Shaping a minibinder against a nitroreductase

The starting design is a 78-residue minibinder that lays one strand alongside a strand of its target, a nitroreductase from Dialister micraerophilus, and rests a helix on the neighbouring surface. All structures and outcomes here are computed predictions, not laboratory measurements.

Target sequence: MEFEKVLENRKTVREYTNEKIPSSMVDELLNAAIRVPVGMHNDEGYAIVSISDEKILKSITEESIKSGAKKDPLYGVPLVIIACKTEKAIENLVDFDCGIIVENIHLKATELGLSSVILRGFVGHLGEKAQYLKLFGLGNDIKPVIAIGIGYAKKSDSVKPSKRNFKIIRVEG

Starting binder: NMEKLTIKKLFIDANGNLSYVTAEVEQIGDNLYRLTIKTADGSELEIIIFGSAETALRIARSITETVAKALKARAKAR

Structure prediction before any mutation:
Amino acid sequence: MEFEKVLENRKTVREYTNEKIPSSMVDELLNAAIRVPVGMHNDEGYAIVSISDEKILKSITEESIKSGAKKDPLYGVPLVIIACKTEKAIENLVDFDCGIIVENIHLKATELGLSSVILRGFVGHLGEKAQYLKLFGLGNDIKPVIAIGIGYAKKSDSVKPSKRNFKIIRVEG
Amino acid sequence: NMEKLTIKKLFIDANGNLSYVTAEVEQIGDNLYRLTIKTADGSELEIIIFGSAETALRIARSITETVAKALKARAKAR
């Protein structure tokens, strides 16, 4: 898929089939995640967690609902990728760098014919009290910042591009 | 390198059963490592980290210890 088509086709999807993503496509998504510019070339400030295990994903959904979520915060996705900070993170760069990581994954997913949704609320909800993170040692050396859910969109998902109203100012120099 | 190293943490759960968690550490590029964390119930996840082999092994060991501790607590909560 040409890059212009990726930009044209990318959208947020919140309804997914239960079809699993092939491991080769997961590897391509992870490769895209690590091919991003991070501030100060501080690669060691980040770690990327990939969760396709159905038991783990179900545990995240169940814990979120017990904590007050009205709906499955994962929208039934078969894959969650989490951008995390390490002890070597430069704190004022973390939100910018992790946003770049998940956006690159989002665009790569579109190129592969997948759909995705960036998940910030679920990470904040799961904070230090998230039991699933402790089950896999997360929250200590590797702390979640932002996530992205990835899967195959249901055919009934007809989300349209939203109207954009950016102001563009060109300065001659 | 294509070499893989495995860290295995054995523990006795709250029900008295032998259980384990493993961390498989694989170098997949310069200063780039994949950790595969597996538990006895077949659950797994992957972590991509940057750094030295020493850093990757330290994190892998720390994760297996934390997971073992959490699985002891989860067994009691049931």
């Amino acid at each position: 898929m040409e890059f212009e088509k990726v930009l044209e086709n990318r959208k947020t999807v919140r309804e997914y089939t239960n079809e699993k993503i092939p491991s080769s496509m997961v590897d391509e998504l992870l490769n895209a995640a690590i091919r991003v510019p991070v501030g100060m070339h501080n690669d060691e400030g980040y770690a990327i967690v990939s969760i396709s295990d159905e038991k783990i994903l179900k545990s995240i959904t169940e814990e979120s609902i017990k904590s007050g979520a009205k709906k499955d915060p994962l929208y039934g996705v078969p894959l969650v990728i989490i951008a995390c900070k390490t002890e070597k993170a430069i704190e004022n760069l973390v939100d910018f760098d992790c946003g770049i990581i998940v956006e690159n994954i989002h665009l790569k997913a579109t190129e592969l014919g997948l759909s995705s949704v960036i998940l910030r609320g679920f990470v904040g909800h799961l904070g230090e009290k998230a039991q699933y993170l402790k089950l896999f040692g997360l929250g200590n050396d590797i702390k979640p910042v932002i996530a992205i859910g990835i899967g195959y969109a249901k055919k009934s998902d007809s989300v349209k591009p939203s109207k954009r109203n950016f102001k563009i100012i060109r300065v001659e120099g | 390198n294509m070499e893989k190293l495995t860290i295995k943490k054995l523990f006795i759960d709250a029900n008295g059963n032998l259980s384990y968690v493993t961390a498989e550490v694989e170098q997949i590029g310069d200063n780039l490592y994949r950790l595969t964390i597996k538990t006895a119930d077949g659950s797994e996840l992957e972590i991509i980290i940057f750094g030295s082999a020493e850093t990757a092994l330290r994190i892998a060991r720390s994760i297996t210890e934390t997971v073992a501790k959490a699985l002891k607590a989860r067994a009691k909560a049931r």

The binder's fourth strand pairs backbones with the target, Glu46 with target Ser50 and Ile48 with the target's own Ile48. Binder Leu45 and Ile47 pack against hydrophobic side chains, while the helix runs past target Lys134 to Gly137 and reaches Asp141. Each design is compared with the best so far, called the reference, which begins as this sequence.

Ile37 to Leu and Ser43 to Tyr on the binder: predicted binding goes down. Position 37, on the third strand, touches target Phe136 with either side chain. On the fourth strand, the tyrosine keeps serine's contacts with target Ile56 and Phe136 and adds Lys55. The added contact brings no net benefit, and neither substitution can be blamed alone.

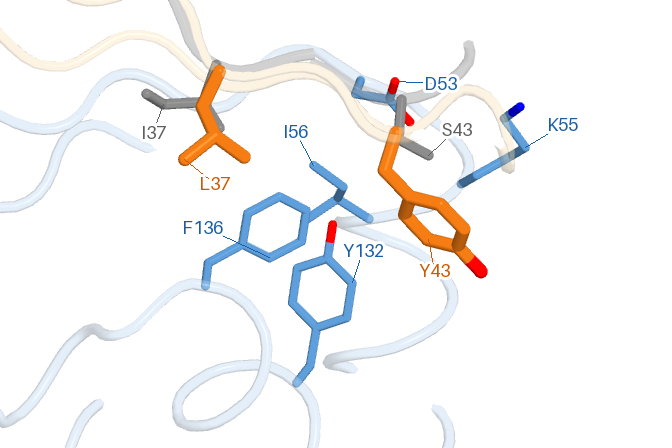
Ser43 to Tyr and Ile37 to Leu near target Lys55, Ile56 and Phe136, with old side chains gray, new ones orange and target residues blue. These views use one predicted model apiece and draw its polar contacts as dashes; the description keeps to bonds found in a majority of the models.

The next design, Asp41 to Ala, is a predicted regression from the reference. This binder loop residue makes a backbone hydrogen bond to target Lys55, which alanine retains. The contacts leave the loss unexplained, though aspartate may stabilize the loop or offer a welcome negative charge near the lysine.

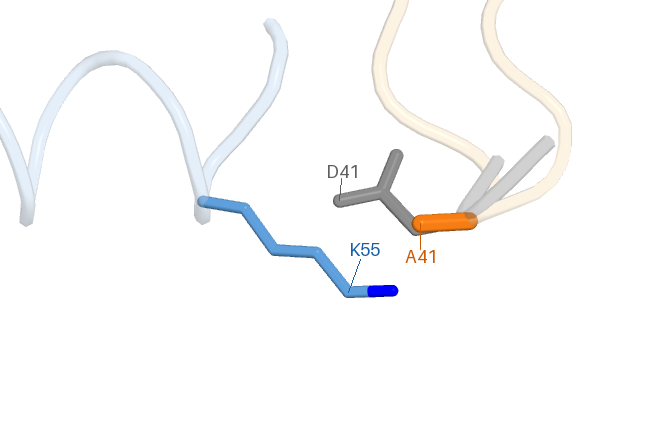
Asp41 to Ala beside target Lys55.

For Leu45 to Ile, Thr66 to Asn and Ala70 to Arg, the computed call is that binding stays about level. The strand isoleucine keeps target Ile51 and Phe136 but loses Ile56. On the helix, asparagine touches target Gly137 as threonine did, and arginine adds a hydrogen bond to the backbone of target Lys134. Gains and losses may cancel, and the reference stays.

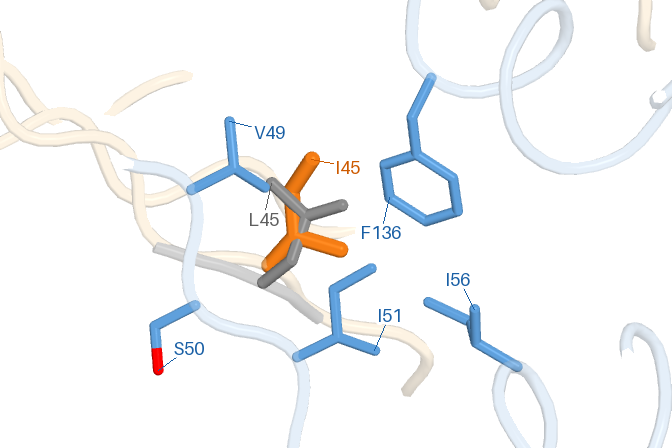
Leu45 to Ile near target Ile51, Ile56 and Phe136.

With Ile48 to Ala and Ile63 to Leu, the binder is expected to bind far less avidly. No reliable pose emerges, so only the old contacts can guide us. Binder Ile48 both pairs with and packs against target Ile48, while helix residue Ile63 lies against target Gly137. Alanine plausibly strips packing from the paired strands, but the leucine may also contribute.

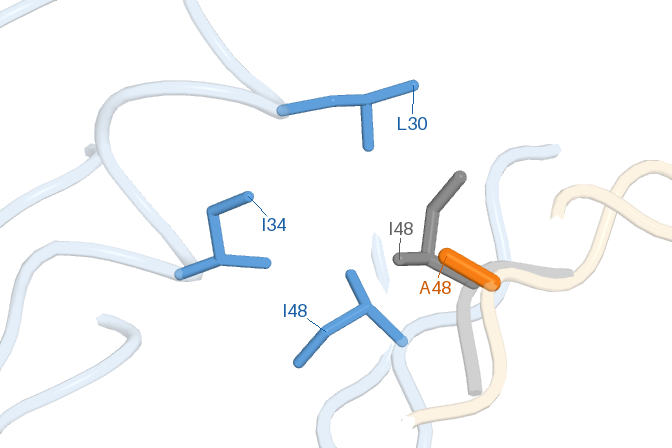
Ile48 to Ala, overlaid on the reference pose, with target Leu30, Ile34 and Ile48.

Relative to the reference, Asp41 to Phe makes the predicted interaction weaker. The backbone hydrogen bond to target Lys55 disappears, and the ring only grazes that residue. With both a small and a large nonpolar replacement faring worse, this loop position seems to prefer aspartate.

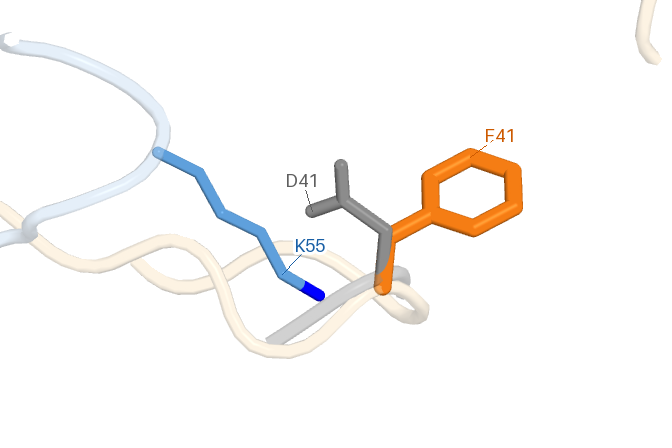
Asp41 to Phe beside target Lys55.

Asp41 to Ala and Ile47 to Phe on the binder: predicted binding falls sharply. The reference has Ile47 against target Val49 and Ile142, but this design cannot be placed with confidence. The alanine alone was less costly, which points to the phenylalanine as an added burden.

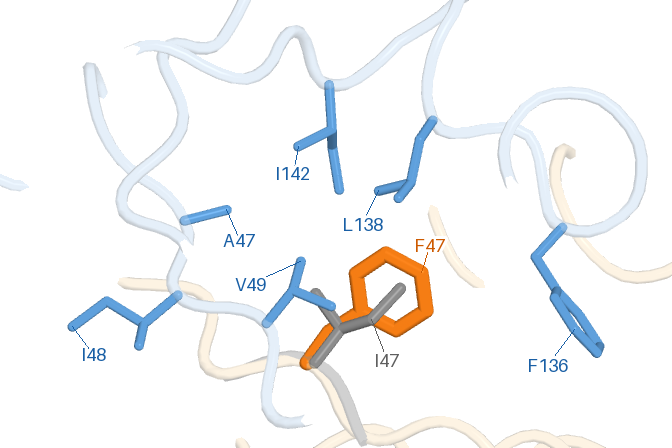
Ile47 to Phe among target Val49, Phe136, Leu138 and Ile142.

Glu46 to Leu with Ala70 to Val is a step back in predicted binding. The pose shifts: Leu46 touches target Phe136, and binder Ile47 takes over the backbone pairing with target Ser50. The binder's hydrogen bonds to target Asp53 and Lys55 vanish, and Val70 keeps target Leu135 but loses Lys134. Slippage of the strand probably outweighs the removal of glutamate's repulsion with target Asp27.

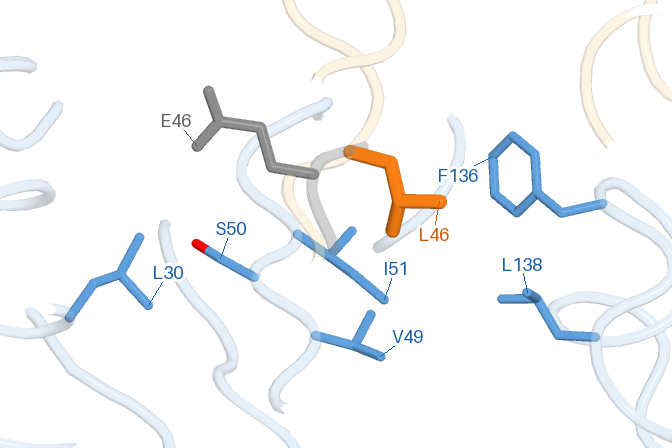
Glu46 to Leu near target Ser50 and Phe136.

The call for Asp41 to Glu and Glu44 to Ile is lower predicted binding. Glu41 trades the backbone hydrogen bond for a salt bridge with target Lys55. Strand residue 44 loses its backbone hydrogen bond to target Asp53 and touches Phe136 instead, while binder Ser43 and Leu45 both leave target Ile56. A salt bridge apparently cannot make up for disturbing this end of the strand.

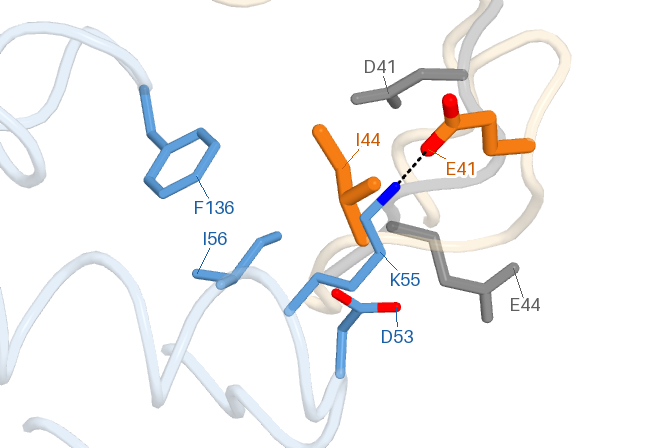
Glu44 to Ile and Asp41 to Glu near target Asp53, Lys55 and Phe136.

With Ile47 to Phe alone, the modelled binder holds the target far less avidly. The ring keeps target Val49 and Ile142 and also reaches Leu138, so lost contacts are not the explanation. A rigid aromatic may be too bulky here, which would fit both designs that carry it.

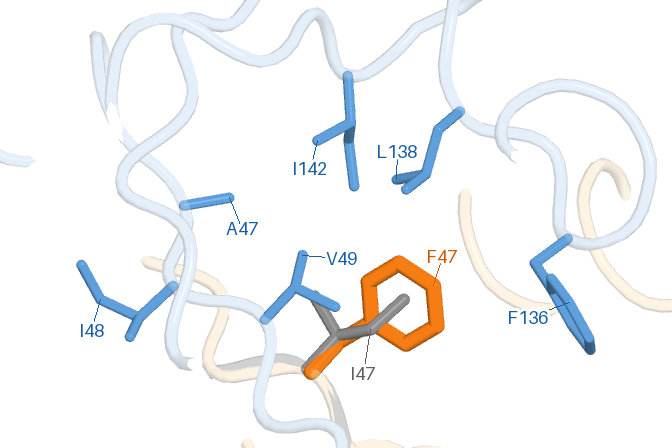
Ile47 to Phe with target Val49, Leu138 and Ile142.

Relative to the reference, Glu46 to Gln and Thr66 to Gln make the predicted interaction stronger. Gln46 preserves the backbone pairing with target Ser50 while removing a negative charge near target Asp27. The longer Gln66 moves from target Gly137 to Asn140, where it forms a hydrogen bond. Either could be responsible, and both enter the new reference.

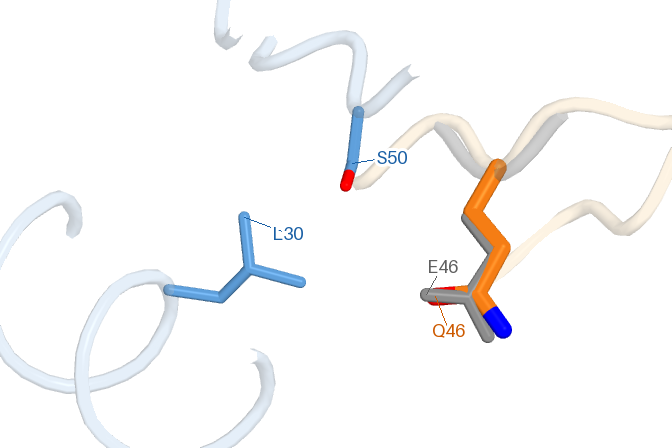
Glu46 to Gln near target Leu30 and Ser50.

Ile63 to His on the binder: computed binding drops. Histidine keeps target Gly137 and adds Ile142, and binder Arg34 gains a salt bridge with target Asp27. However, binder Ser43 loses target Phe136, and Leu45 loses target Ile51. A polar ring under the helix may unsettle the neighbouring strand.

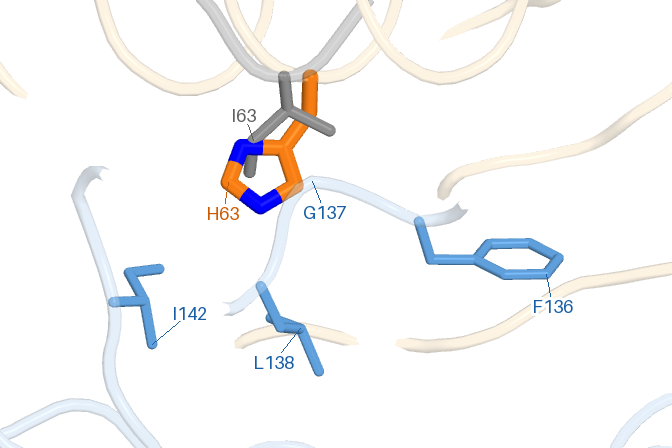
Ile63 to His near target Gly137 and Ile142.

Val67 to Ser is a predicted improvement on the reference. Valine packed against target Leu135 and Phe136. Serine stays against Phe136 and hydrogen-bonds to the backbone of Leu135, although binder Ile47 loses target Ile142. Target Leu135 lies at the end of a helix, where backbone carbonyls often lack partners, so a small hydroxyl probably suits the spot. The serine is carried forward.

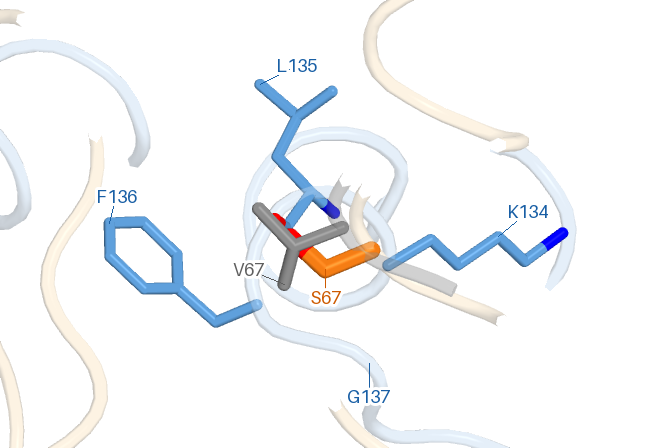
Val67 to Ser beside target Leu135 and Phe136.

For Gln46 to Glu, Thr55 to Arg and Ser62 to Arg, the call is higher predicted binding. Position 46 still pairs with target Ser50. Helix residue Thr55 had no lasting contact, whereas Arg55 forms salt bridges with target Glu44 and Glu87 and hydrogen-bonds to Thr86 and the Glu44 backbone, despite the nearby positive charge of target Lys88. Arg62 turns serine's hydrogen bond with target Asp141 into a salt bridge, and binder Arg58 gives up its bridges to Glu87 and Asp141.

The new arginines plausibly suit this acidic surface, though their effects are not separated. All three substitutions enter the reference, and the return of glutamate shows that a neutral residue at 46 is not required.

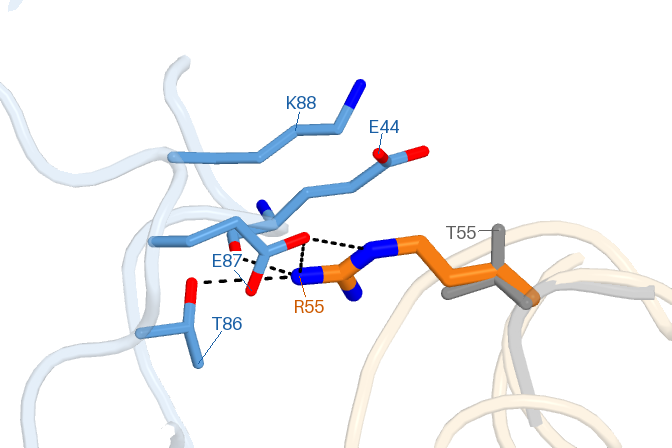
Thr55 to Arg among target Glu44, Thr86, Glu87 and Lys88.

With Ser43 to Gly and Leu45 to Phe, the binder is predicted to bind less avidly. Glycine only brushes target Asp53 and Ile56, where serine rested on Ile56. Phenylalanine meets the same target residues as leucine, namely Val49, Ile51, Ile56 and Phe136, but binder Ile37 loses Phe136 and Arg55 stops packing on target Glu44. Glycine may loosen the strand, or the ring may crowd its neighbours.

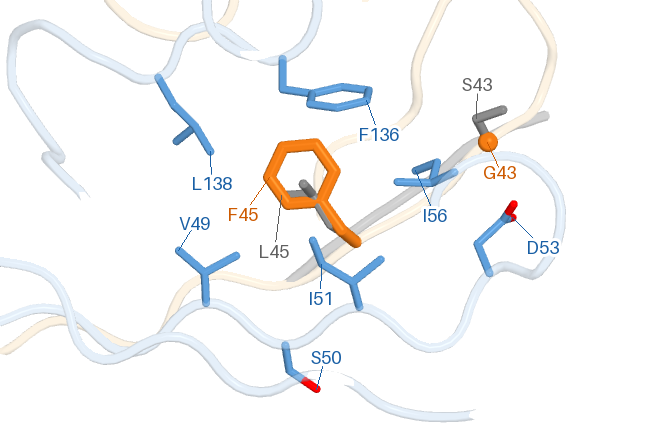
Leu45 to Phe and Ser43 to Gly near target Val49, Ile51, Ile56 and Phe136.

Relative to the reference, Lys38 to Arg leaves the predicted interaction about the same. Neither side chain at this third-strand position makes a lasting target contact, and the charge is conserved. The reference keeps its lysine.

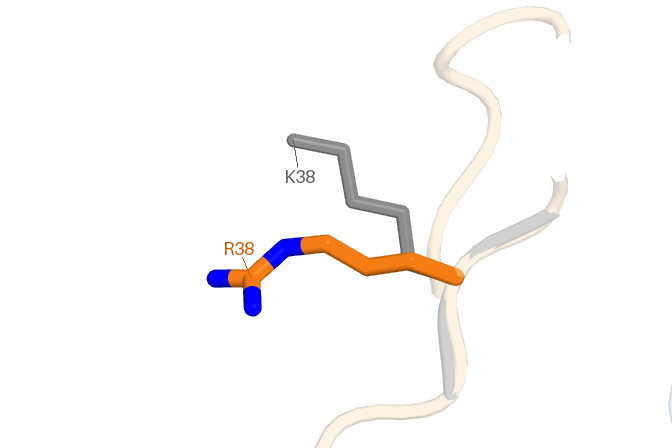
Lys38 to Arg, with no target residue close enough to be drawn.

The best design overall carries Thr55 to Arg, Ser62 to Arg, Thr66 to Gln and Val67 to Ser. Its predicted binding is far better than that of the start, and its modelled interface is confident.

Final binder: NMEKLTIKKLFIDANGNLSYVTAEVEQIGDNLYRLTIKTADGSELEIIIFGSAERALRIARRITEQSAKALKARAKAR

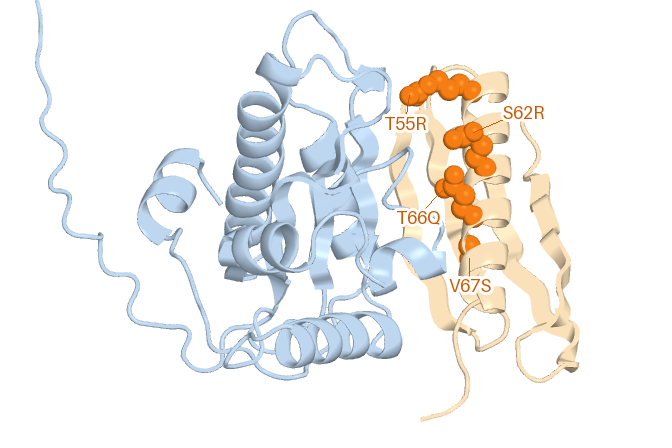
The final complex, with the target pale blue, the binder pale orange and the side chains that differ from the start as orange spheres.

The predictions favor a binder strand that stays paired with target Ile48 and Ser50 and keeps its backbone hydrogen bonds to target Asp53 and Lys55. On the binder, that means aspartate at 41, serine at 43, a polar residue at 46, and aliphatic side chains at 45, 47 and 48 to cover the target's hydrophobic strand and Phe136.

On the binder helix, they favor isoleucine at 63, a small hydroxyl at 67 for the backbone of target Leu135, and arginines at 55 and 62 facing target Glu44, Glu87 and Asp141. Glutamine at 66 is less certain, since it arrived with another substitution and ends up against target Gly137 without its hydrogen bond to Asn140. They disfavor phenylalanine at 47 most clearly, along with nonpolar residues at 41, histidine at 63, and changes that shift the strand or thin its packing.